An arginine on one helix marks this site on orotate phosphoribosyltransferase from an unclassified Acidobacteriota bacterium. Around it lie a glutamine and a glutamate on the same helix, a histidine on another, and a loop containing proline and glycine. The binder is a nanobody, which meets the site with its three CDR loops.

Target sequence, possibly a single domain of the enzyme: MQFRERLKQVLCEKSVKRGSFVLSSGKTSNYYLDARLTTLDSEGALCTGMAVLEVLKTLQPYPKAIGGLTMGADPIVAVVAALSHQQALLNQGVGGQVGPPVSGFLVRKEPKKHGTQQYIEGWQGAPGDPVVIVDDVCTTGGSTLKAIEQAQRAGYRVIAAICLVDREEGGREAIEKHCPFYPLFTARELLAAPETKATSGAA

Starting nanobody: EVQLVESGGGLVQPGGSLRLSCVGSGRDFEYYVMGWYRQAPGQEPEFLARITYSGITEYADSVKGRFTISRDLAKSTVYLQMDYLKPEDTAVYYCNAELVARGREAWGQGTQVTVSS

Here is the predicted structure of the unmutated complex.
Amino acid sequence: MQFRERLKQVLCEKSVKRGSFVLSSGKTSNYYLDARLTTLDSEGALCTGMAVLEVLKTLQPYPKAIGGLTMGADPIVAVVAALSHQQALLNQGVGGQVGPPVSGFLVRKEPKKHGTQQYIEGWQGAPGDPVVIVDDVCTTGGSTLKAIEQAQRAGYRVIAAICLVDREEGGREAIEKHCPFYPLFTARELLAAPETKATSGAA
Amino acid sequence: EVQLVESGGGLVQPGGSLRLSCVGSGRDFEYYVMGWYRQAPGQEPEFLARITYSGITEYADSVKGRFTISRDLAKSTVYLQMDYLKPEDTAVYYCNAELVARGREAWGQGTQVTVSS
Repeated sequence: MQFRERLKQVLCEKSVKRGSFVLSSGKTSNYYLDARLTTLDSEGALCTGMAVLEVLKTLQPYPKAIGGLTMGADPIVAVVAALSHQQALLNQGVGGQVGPPVSGFLVRKEPKKHGTQQYIEGWQGAPGDPVVIVDDVCTTGGSTLKAIEQAQRAGYRVIAAICLVDREEGGREAIEKHCPFYPLFTARELLAAPETKATSGAA
Repeated sequence: EVQLVESGGGLVQPGGSLRLSCVGSGRDFEYYVMGWYRQAPGQEPEFLARITYSGITEYADSVKGRFTISRDLAKSTVYLQMDYLKPEDTAVYYCNAELVARGREAWGQGTQVTVSS
């Protein structure tokens, strides 16, 4: 509970900027969102990993791995893997774990040159192994769908997709054709926050 | 070992339609990515379409809008619906199954499609 609420605050403070912007797509927007300012922040990374782990705990079956398209997913994947292992170590003496540690993989935009046509880096699983796809920001769903496609081409069972922020630009509908989708926040709810602090990092 | 059997080829007039089928079997077949390729005499094989088990598709530009790949997991069958056929679509059509991360790949025997007036 505390981590999700704190994550919302960090996203609002560090990642959301209001104004008039031209996005990388060429479209204009009245806000800009750079989730990496949160996922690469020391507190933001912790809160992100913990919030994602809470979602993973609700899934059936429990995933063996989490992964996503480079580069937005990379900090999230690494933090979730590390925190899941730490939780396993802390529970070792009490007899039961809710689930085993979750390993991470990354999906390349282009295959590895020469020798292998591999898009997957990191954890290697078996056909049918349950995995989760994560991304930092979902717009049309294209990045998440690319990661789902490559995980499925590797033989994995993609049981869910997670993003930190859903911009509500059609991505949910596109992703849900292929697996359940769990956004942690929507852009609308982040923009509904009363106001951001005047300065961040100024001290 | 994955085994693939194509069917549905034949002779068709320009502008016509055909539906190819490919029935697969074998261990873990449900997780294989299914695809279609074609090869005309004296030419290299050409990728046409592929589909994952959840239905994510990819098409070659040469057939986008005319060909549709689909999959019935319960019947272990993949289909290629081919519309608005042209004489240049004449080729042997091959079904393909792959697990890229495992380096596993299987091919069907091919089925002839001839588009001729």

All structures and binding outcomes here are computational predictions, and none has been measured. Residues are numbered sequentially along each chain, not by an antibody scheme. Each step makes one replacement in the parent, the best design up to that point, and is compared with it.

## Phenylalanine at 53

What does Y53F, in CDR2, do to the starting design? It ranks far worse. The binder's Tyr53 lies against the target's Gln152 and hydrogen-bonds to the backbone of Tyr156 and Val158, whereas the variant cannot be placed reliably. Phenylalanine keeps the ring but lacks the hydroxyl, so a purely nonpolar group may be a poor neighbour for those backbone atoms.

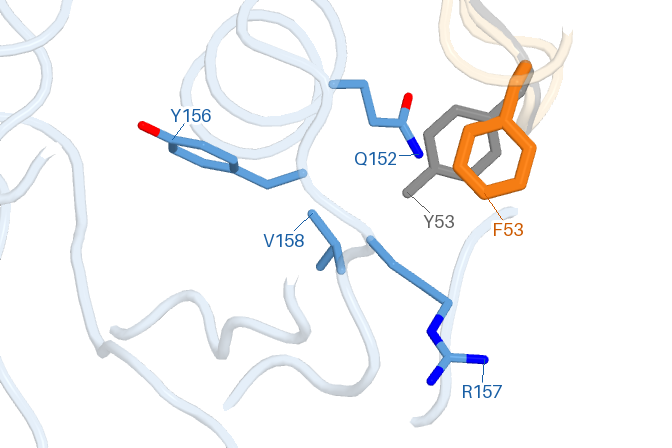
Y53F beside the target's Gln152, Tyr156 and Val158, with the old side chain gray, the new one orange and target residues blue. Only one of the repeated predictions is pictured each time, with dashes for its possible hydrogen bonds; the description keeps to bonds found in a majority of the models.

## Lysine at 33

How does V33K fare in CDR1? The predicted effect is strongly negative. The binder's Val33 rests on the target's Arg153, and with lysine the model finds no dependable binding mode. A long, positive side chain probably both crowds and repels the arginine.

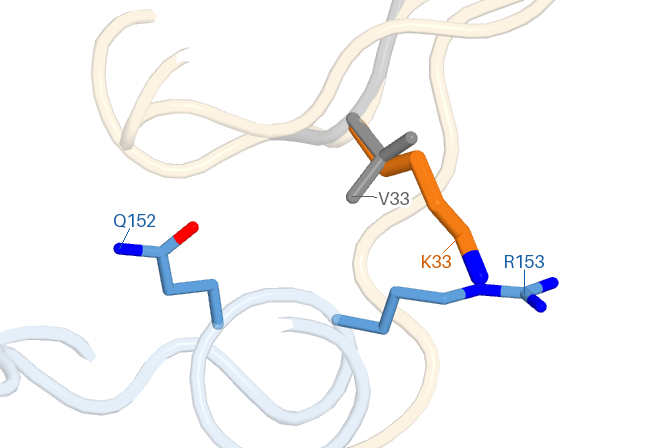
V33K laid onto the parent's pose, near the target's Gln152 and Arg153.

## Threonine at 55

What follows when G55T adds a side chain in CDR2? The design ranks much worse. Glycine and threonine both only graze the target's His178, so the contacts do not explain the drop. Glycine can adopt backbone angles that are costly for other residues, and the loop may depend on that.

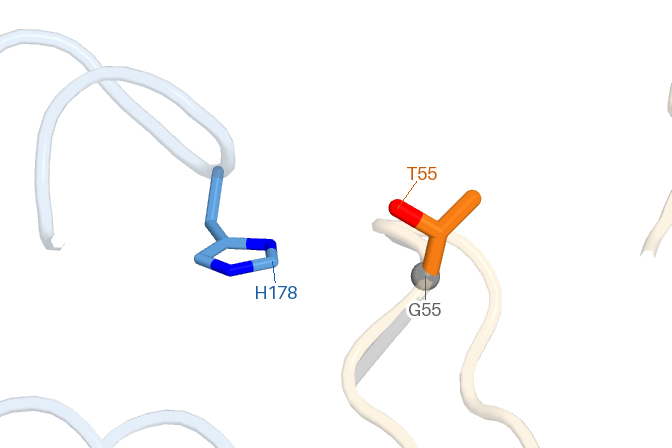
G55T near the target's His178.

## Isoleucine at 33

What is the effect of one more carbon in CDR1, through V33I? This variant ranks worse. Isoleucine leans on the target's Arg153 just as valine does, and no change in contacts accounts for the result. Together with the lysine outcome, it suggests little room for anything larger than valine.

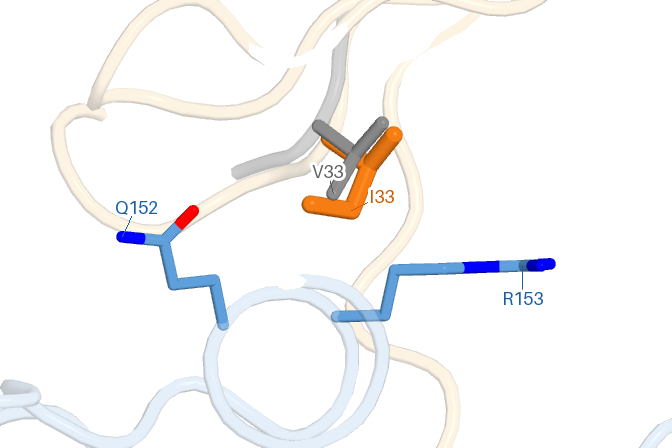
V33I beside the target's Gln152 and Arg153.

## Glutamine at 52

How does CDR2 take T52Q? The predicted effect is large and negative. The binder's Thr52 fits against the target's Gln152 and hydrogen-bonds to it, but the variant's placement is uncertain. Glutamine can also form hydrogen bonds, yet its longer reach probably overshoots a partner this close.

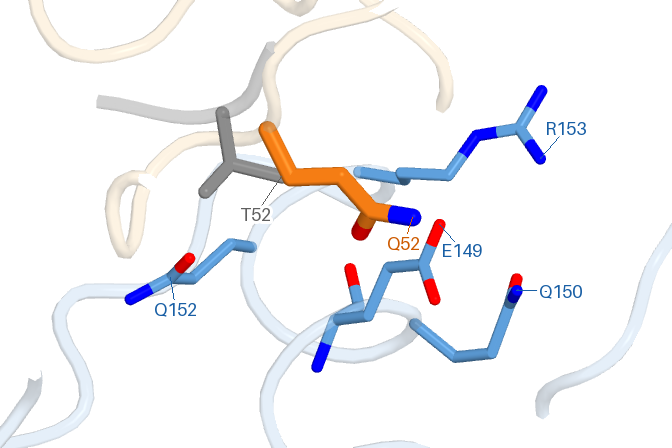
T52Q laid onto the parent's pose, with the target's Glu149, Gln150, Gln152 and Arg153.

## Arginine at 53

What happens with Y53R in CDR2? It ranks better and becomes the parent. Arg53 merely brushes the target's Gln152, and the tyrosine's hydrogen bonds to the target backbone are gone. Elsewhere, the binder's Tyr31 gains contact with the target's Gly155, and its Val100 with the target's Gln117.

Those hydrogen bonds are therefore dispensable in the model, and their loss alone cannot explain the phenylalanine result. A flexible, polar side chain may turn toward solvent and let the other loops settle, which a rigid, nonpolar ring would do less readily.

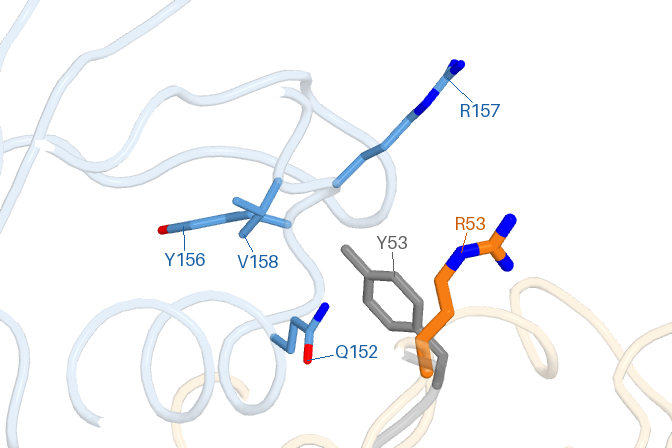
Y53R with the target's Gln152, Tyr156, Arg157 and Val158.

## Isoleucine at 55

With Arg53 in place, what does G55I do in CDR2? It ranks far below the parent. Like glycine, isoleucine makes only glancing contact with the target's His178. Threonine and isoleucine differ in polarity but both branch close to the backbone, so their shared outcome points to loop shape as the likely cause.

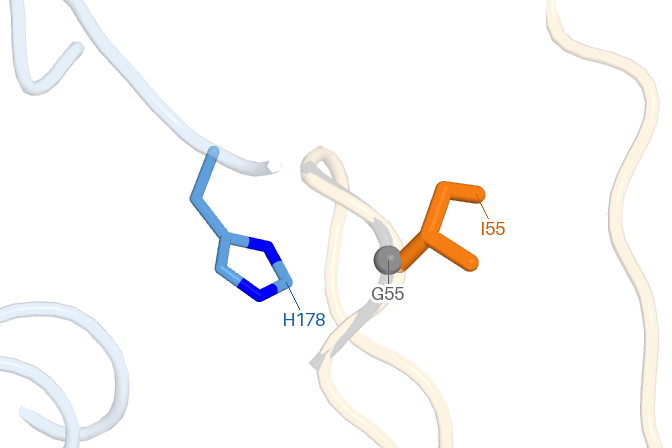
G55I near the target's His178.

## Glutamine at 54

What comes of exchanging one polar CDR2 residue for another in S54Q? The predicted effect is sharply negative. The binder's Ser54 hydrogen-bonds to the target's Gln152 and His178, sits against the histidine, and bonds to it through its own backbone too. With glutamine, no trustworthy complex emerges. The longer side chain probably cannot fit where serine bridges the two helices.

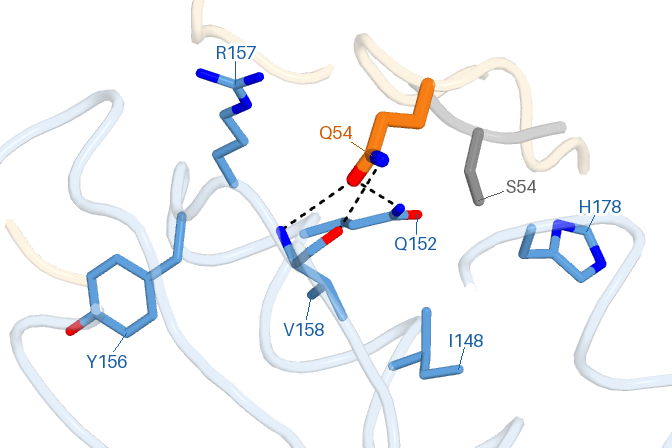
S54Q among target residues including Ile148, Gln152 and His178.

## Proline at 52

Where does T52P, in CDR2, stand against the parent? It ranks far worse. In this parent, Thr52 touches the target's Glu149 as well as Gln152 and still hydrogen-bonds to the latter. The proline variant has no convincing arrangement on the target. Proline lacks the hydroxyl and constrains the backbone, and either change could disturb the fit.

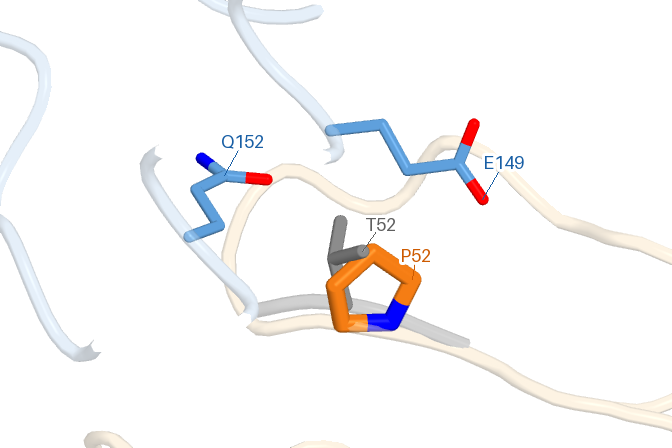
T52P laid onto the parent's pose, beside the target's Glu149 and Gln152.

## Glycine at 54

What if S54G removes a CDR2 side chain altogether? The predicted effect is heavily negative. Glycine cannot make serine's side-chain hydrogen bonds to the target's Gln152 and His178, and the model is unsure how the variant would bind. With both a larger and a smaller residue faring badly, the position appears to need a short hydroxyl-bearing side chain.

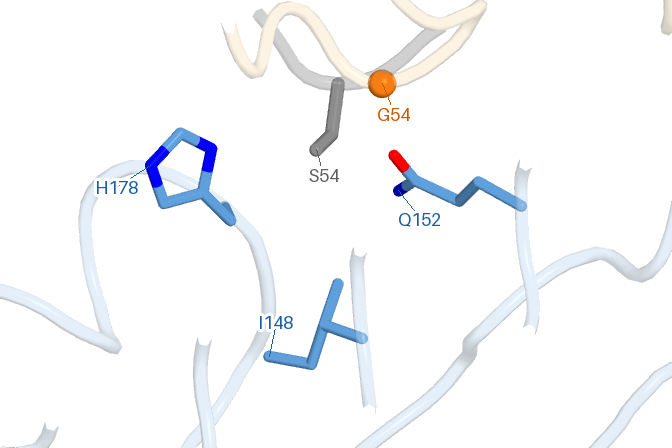
S54G with the target's Ile148, Gln152 and His178.

## Glutamine at 50

What does neutralizing a CDR2 charge with R50Q achieve? The ranking is essentially unchanged, and the parent keeps Arg50. That residue lies against the target's Arg153, bringing two positive charges together. Gln50 hydrogen-bonds to Arg153 instead, and the binder's Glu58 gains a salt bridge to it. However, the backbone hydrogen bond between the binder's Val100 and Arg153 is lost, so the gains and the loss may cancel.

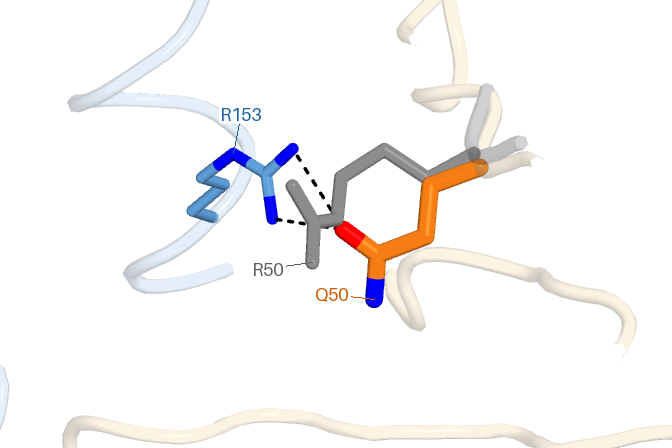
R50Q beside the target's Arg153.

## Tyrosine at 102

How does R102Y play out in CDR3? The variant ranks worse. Like Arg102, tyrosine hydrogen-bonds to the backbone of the target's Gly125 and covers Pro127, and it adds contact with Ala126. Meanwhile the binder's Val100 loses touch with the target's Gln117. The ring may shift CDR3 enough to outweigh its own local gain.

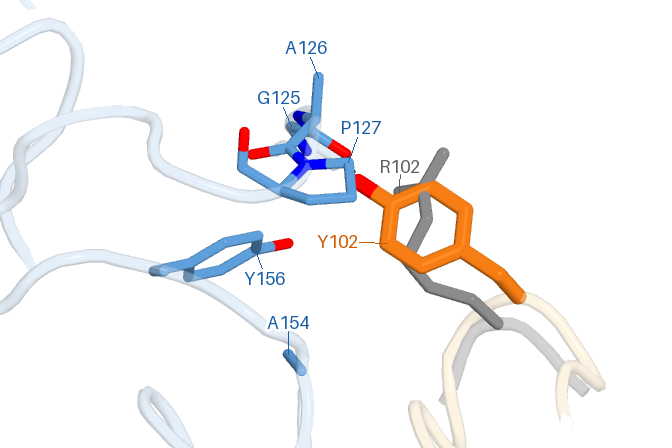
R102Y with target residues including Gly125, Ala126 and Pro127.

## Asparagine at 56

What is the result of I56N in CDR2? Its predicted effect is strongly negative. The binder's Ile56 nestles against the target's Ile148, Glu149 and His178, and the asparagine variant cannot be docked with confidence. A branched hydrocarbon suits this patch between the helices, while an amide would probably shed water without finding adequate partners.

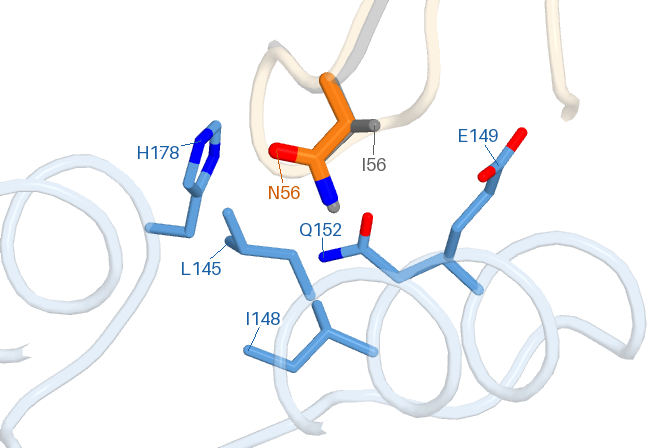
I56N laid onto the parent's pose, among target residues including Ile148, Glu149 and His178.

## Glutamate at 99

What does a negative charge in CDR3, from L99E, bring? The design ranks much worse. The binder's Leu99 lies on the target's Pro127, whereas the variant's position is left in doubt. Proline's hydrocarbon ring is a natural partner for leucine and offers nothing to stabilize a carboxylate, which likely explains the loss.

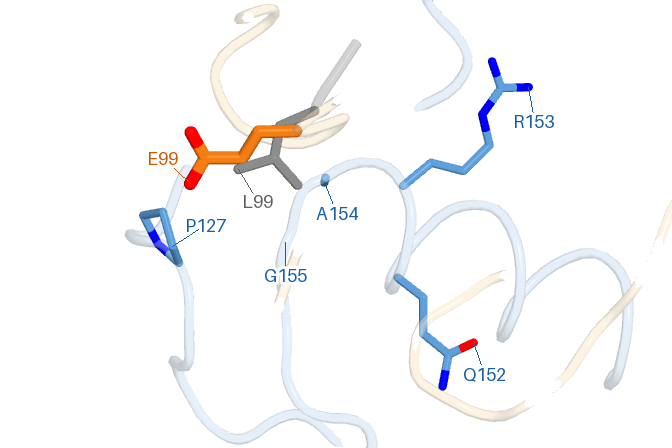
L99E laid onto the parent's pose, near target residues including Pro127 and Arg153.

## Serine at 52

How much does the conservative CDR2 replacement T52S matter? The predicted effect is large and negative. Serine retains the hydrogen bond and the contact with the target's Gln152, but no longer reaches Glu149. Threonine's methyl group probably fills space and steadies the hydroxyl. Given the glutamine and proline results as well, this position seems to require both threonine's shape and its chemistry.

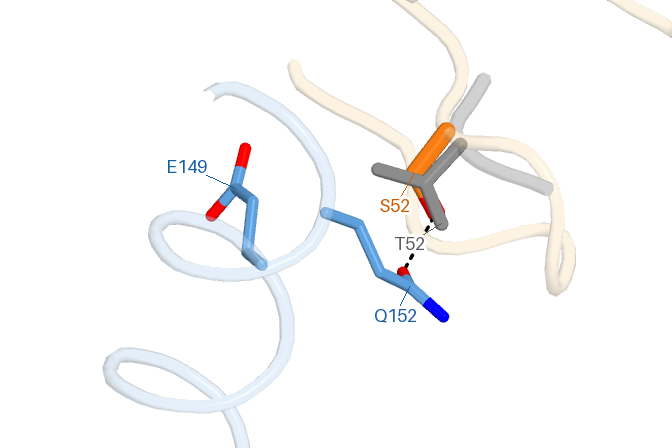
T52S beside the target's Glu149 and Gln152.

## Glutamate at 33

What about V33E in CDR1? It ranks far worse. Valine's neighbour is the target's Arg153, so a salt bridge might be expected, yet the model yields no credible complex. The binder's Glu98 already pairs with that arginine. Since lysine also fares badly, extra length or a buried charge of either sign is the likelier problem.

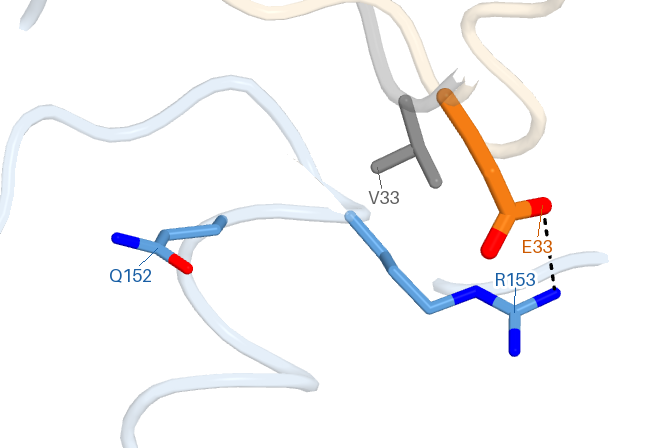
V33E near the target's Gln152 and Arg153.

## Asparagine at 28

What changes when D28N removes a charge from CDR1? The predicted effect is neutral, and Asp28 stays in the parent. Both residues rest on the target's Pro127. They have nearly the same shape, which suggests that the charge contributes little to this contact.

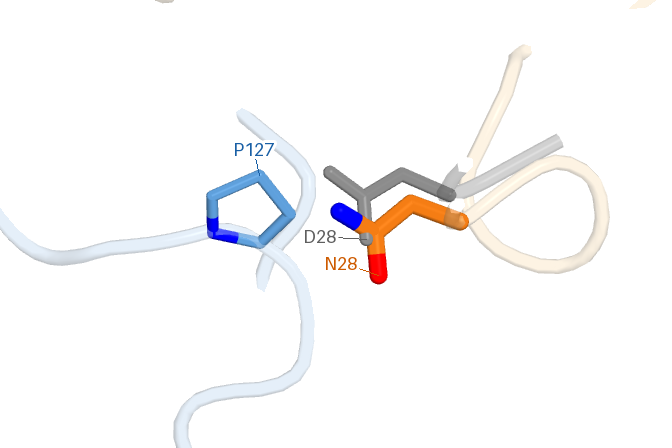
D28N beside the target's Pro127.

## Threonine at 33

How does V33T, in CDR1, compare with the parent? It ranks better and is carried forward. Threonine keeps valine's contact with the target's Arg153, and the binder's Val100 now also presses against that arginine. Unlike lysine, glutamate and isoleucine, threonine matches valine's size. Its hydroxyl may suit the charged surroundings, although no new hydrogen bond appears.

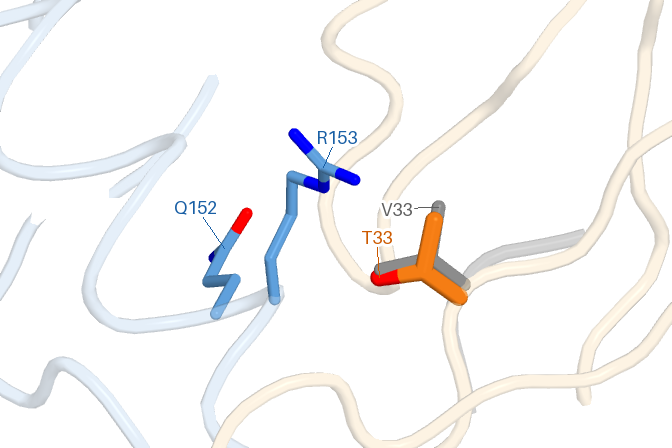
V33T beside the target's Gln152 and Arg153.

## What this target wants

The best design combines Y53R and V33T. It ranks far better than the start, and its interface is predicted with confidence.

Final nanobody: EVQLVESGGGLVQPGGSLRLSCVGSGRDFEYYTMGWYRQAPGQEPEFLARITRSGITEYADSVKGRFTISRDLAKSTVYLQMDYLKPEDTAVYYCNAELVARGREAWGQGTQVTVSS

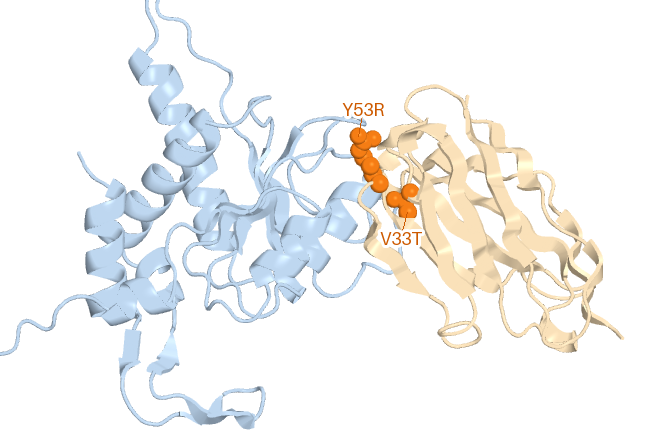
The whole final complex, with the target pale blue, the binder pale orange and the side chains that differ from the start as orange spheres.

The predictions favor a closely fitted CDR2 against the target's two helices. Thr52 supplies a hydroxyl and a methyl at Gln152 and Glu149, Ser54 bridges Gln152 and His178, and hydrophobic Ile56 covers the patch around Ile148. Position 55 does best as glycine, probably for loop shape. At 53, flexible, polar arginine is preferred to either aromatic residue tried, despite making little contact itself.

Around the target's Arg153, the predictions favor a small, uncharged residue at binder position 33, with threonine the best of those tried. The binder's Glu98 provides a salt bridge and Val100 a backbone hydrogen bond, though neither is tested by replacement. Along the target's Gly125 to Pro127 loop, nonpolar Leu99 and Arg102 are preferred. Positions 28 and 50 each tolerate a neutral amide.

The changes to avoid, on these predictions, are larger or charged side chains at 33, resizing 52 or 54, branched residues at 55, aromatic rings at 53 or 102, and polar groups in place of the hydrocarbon at 56 or 99.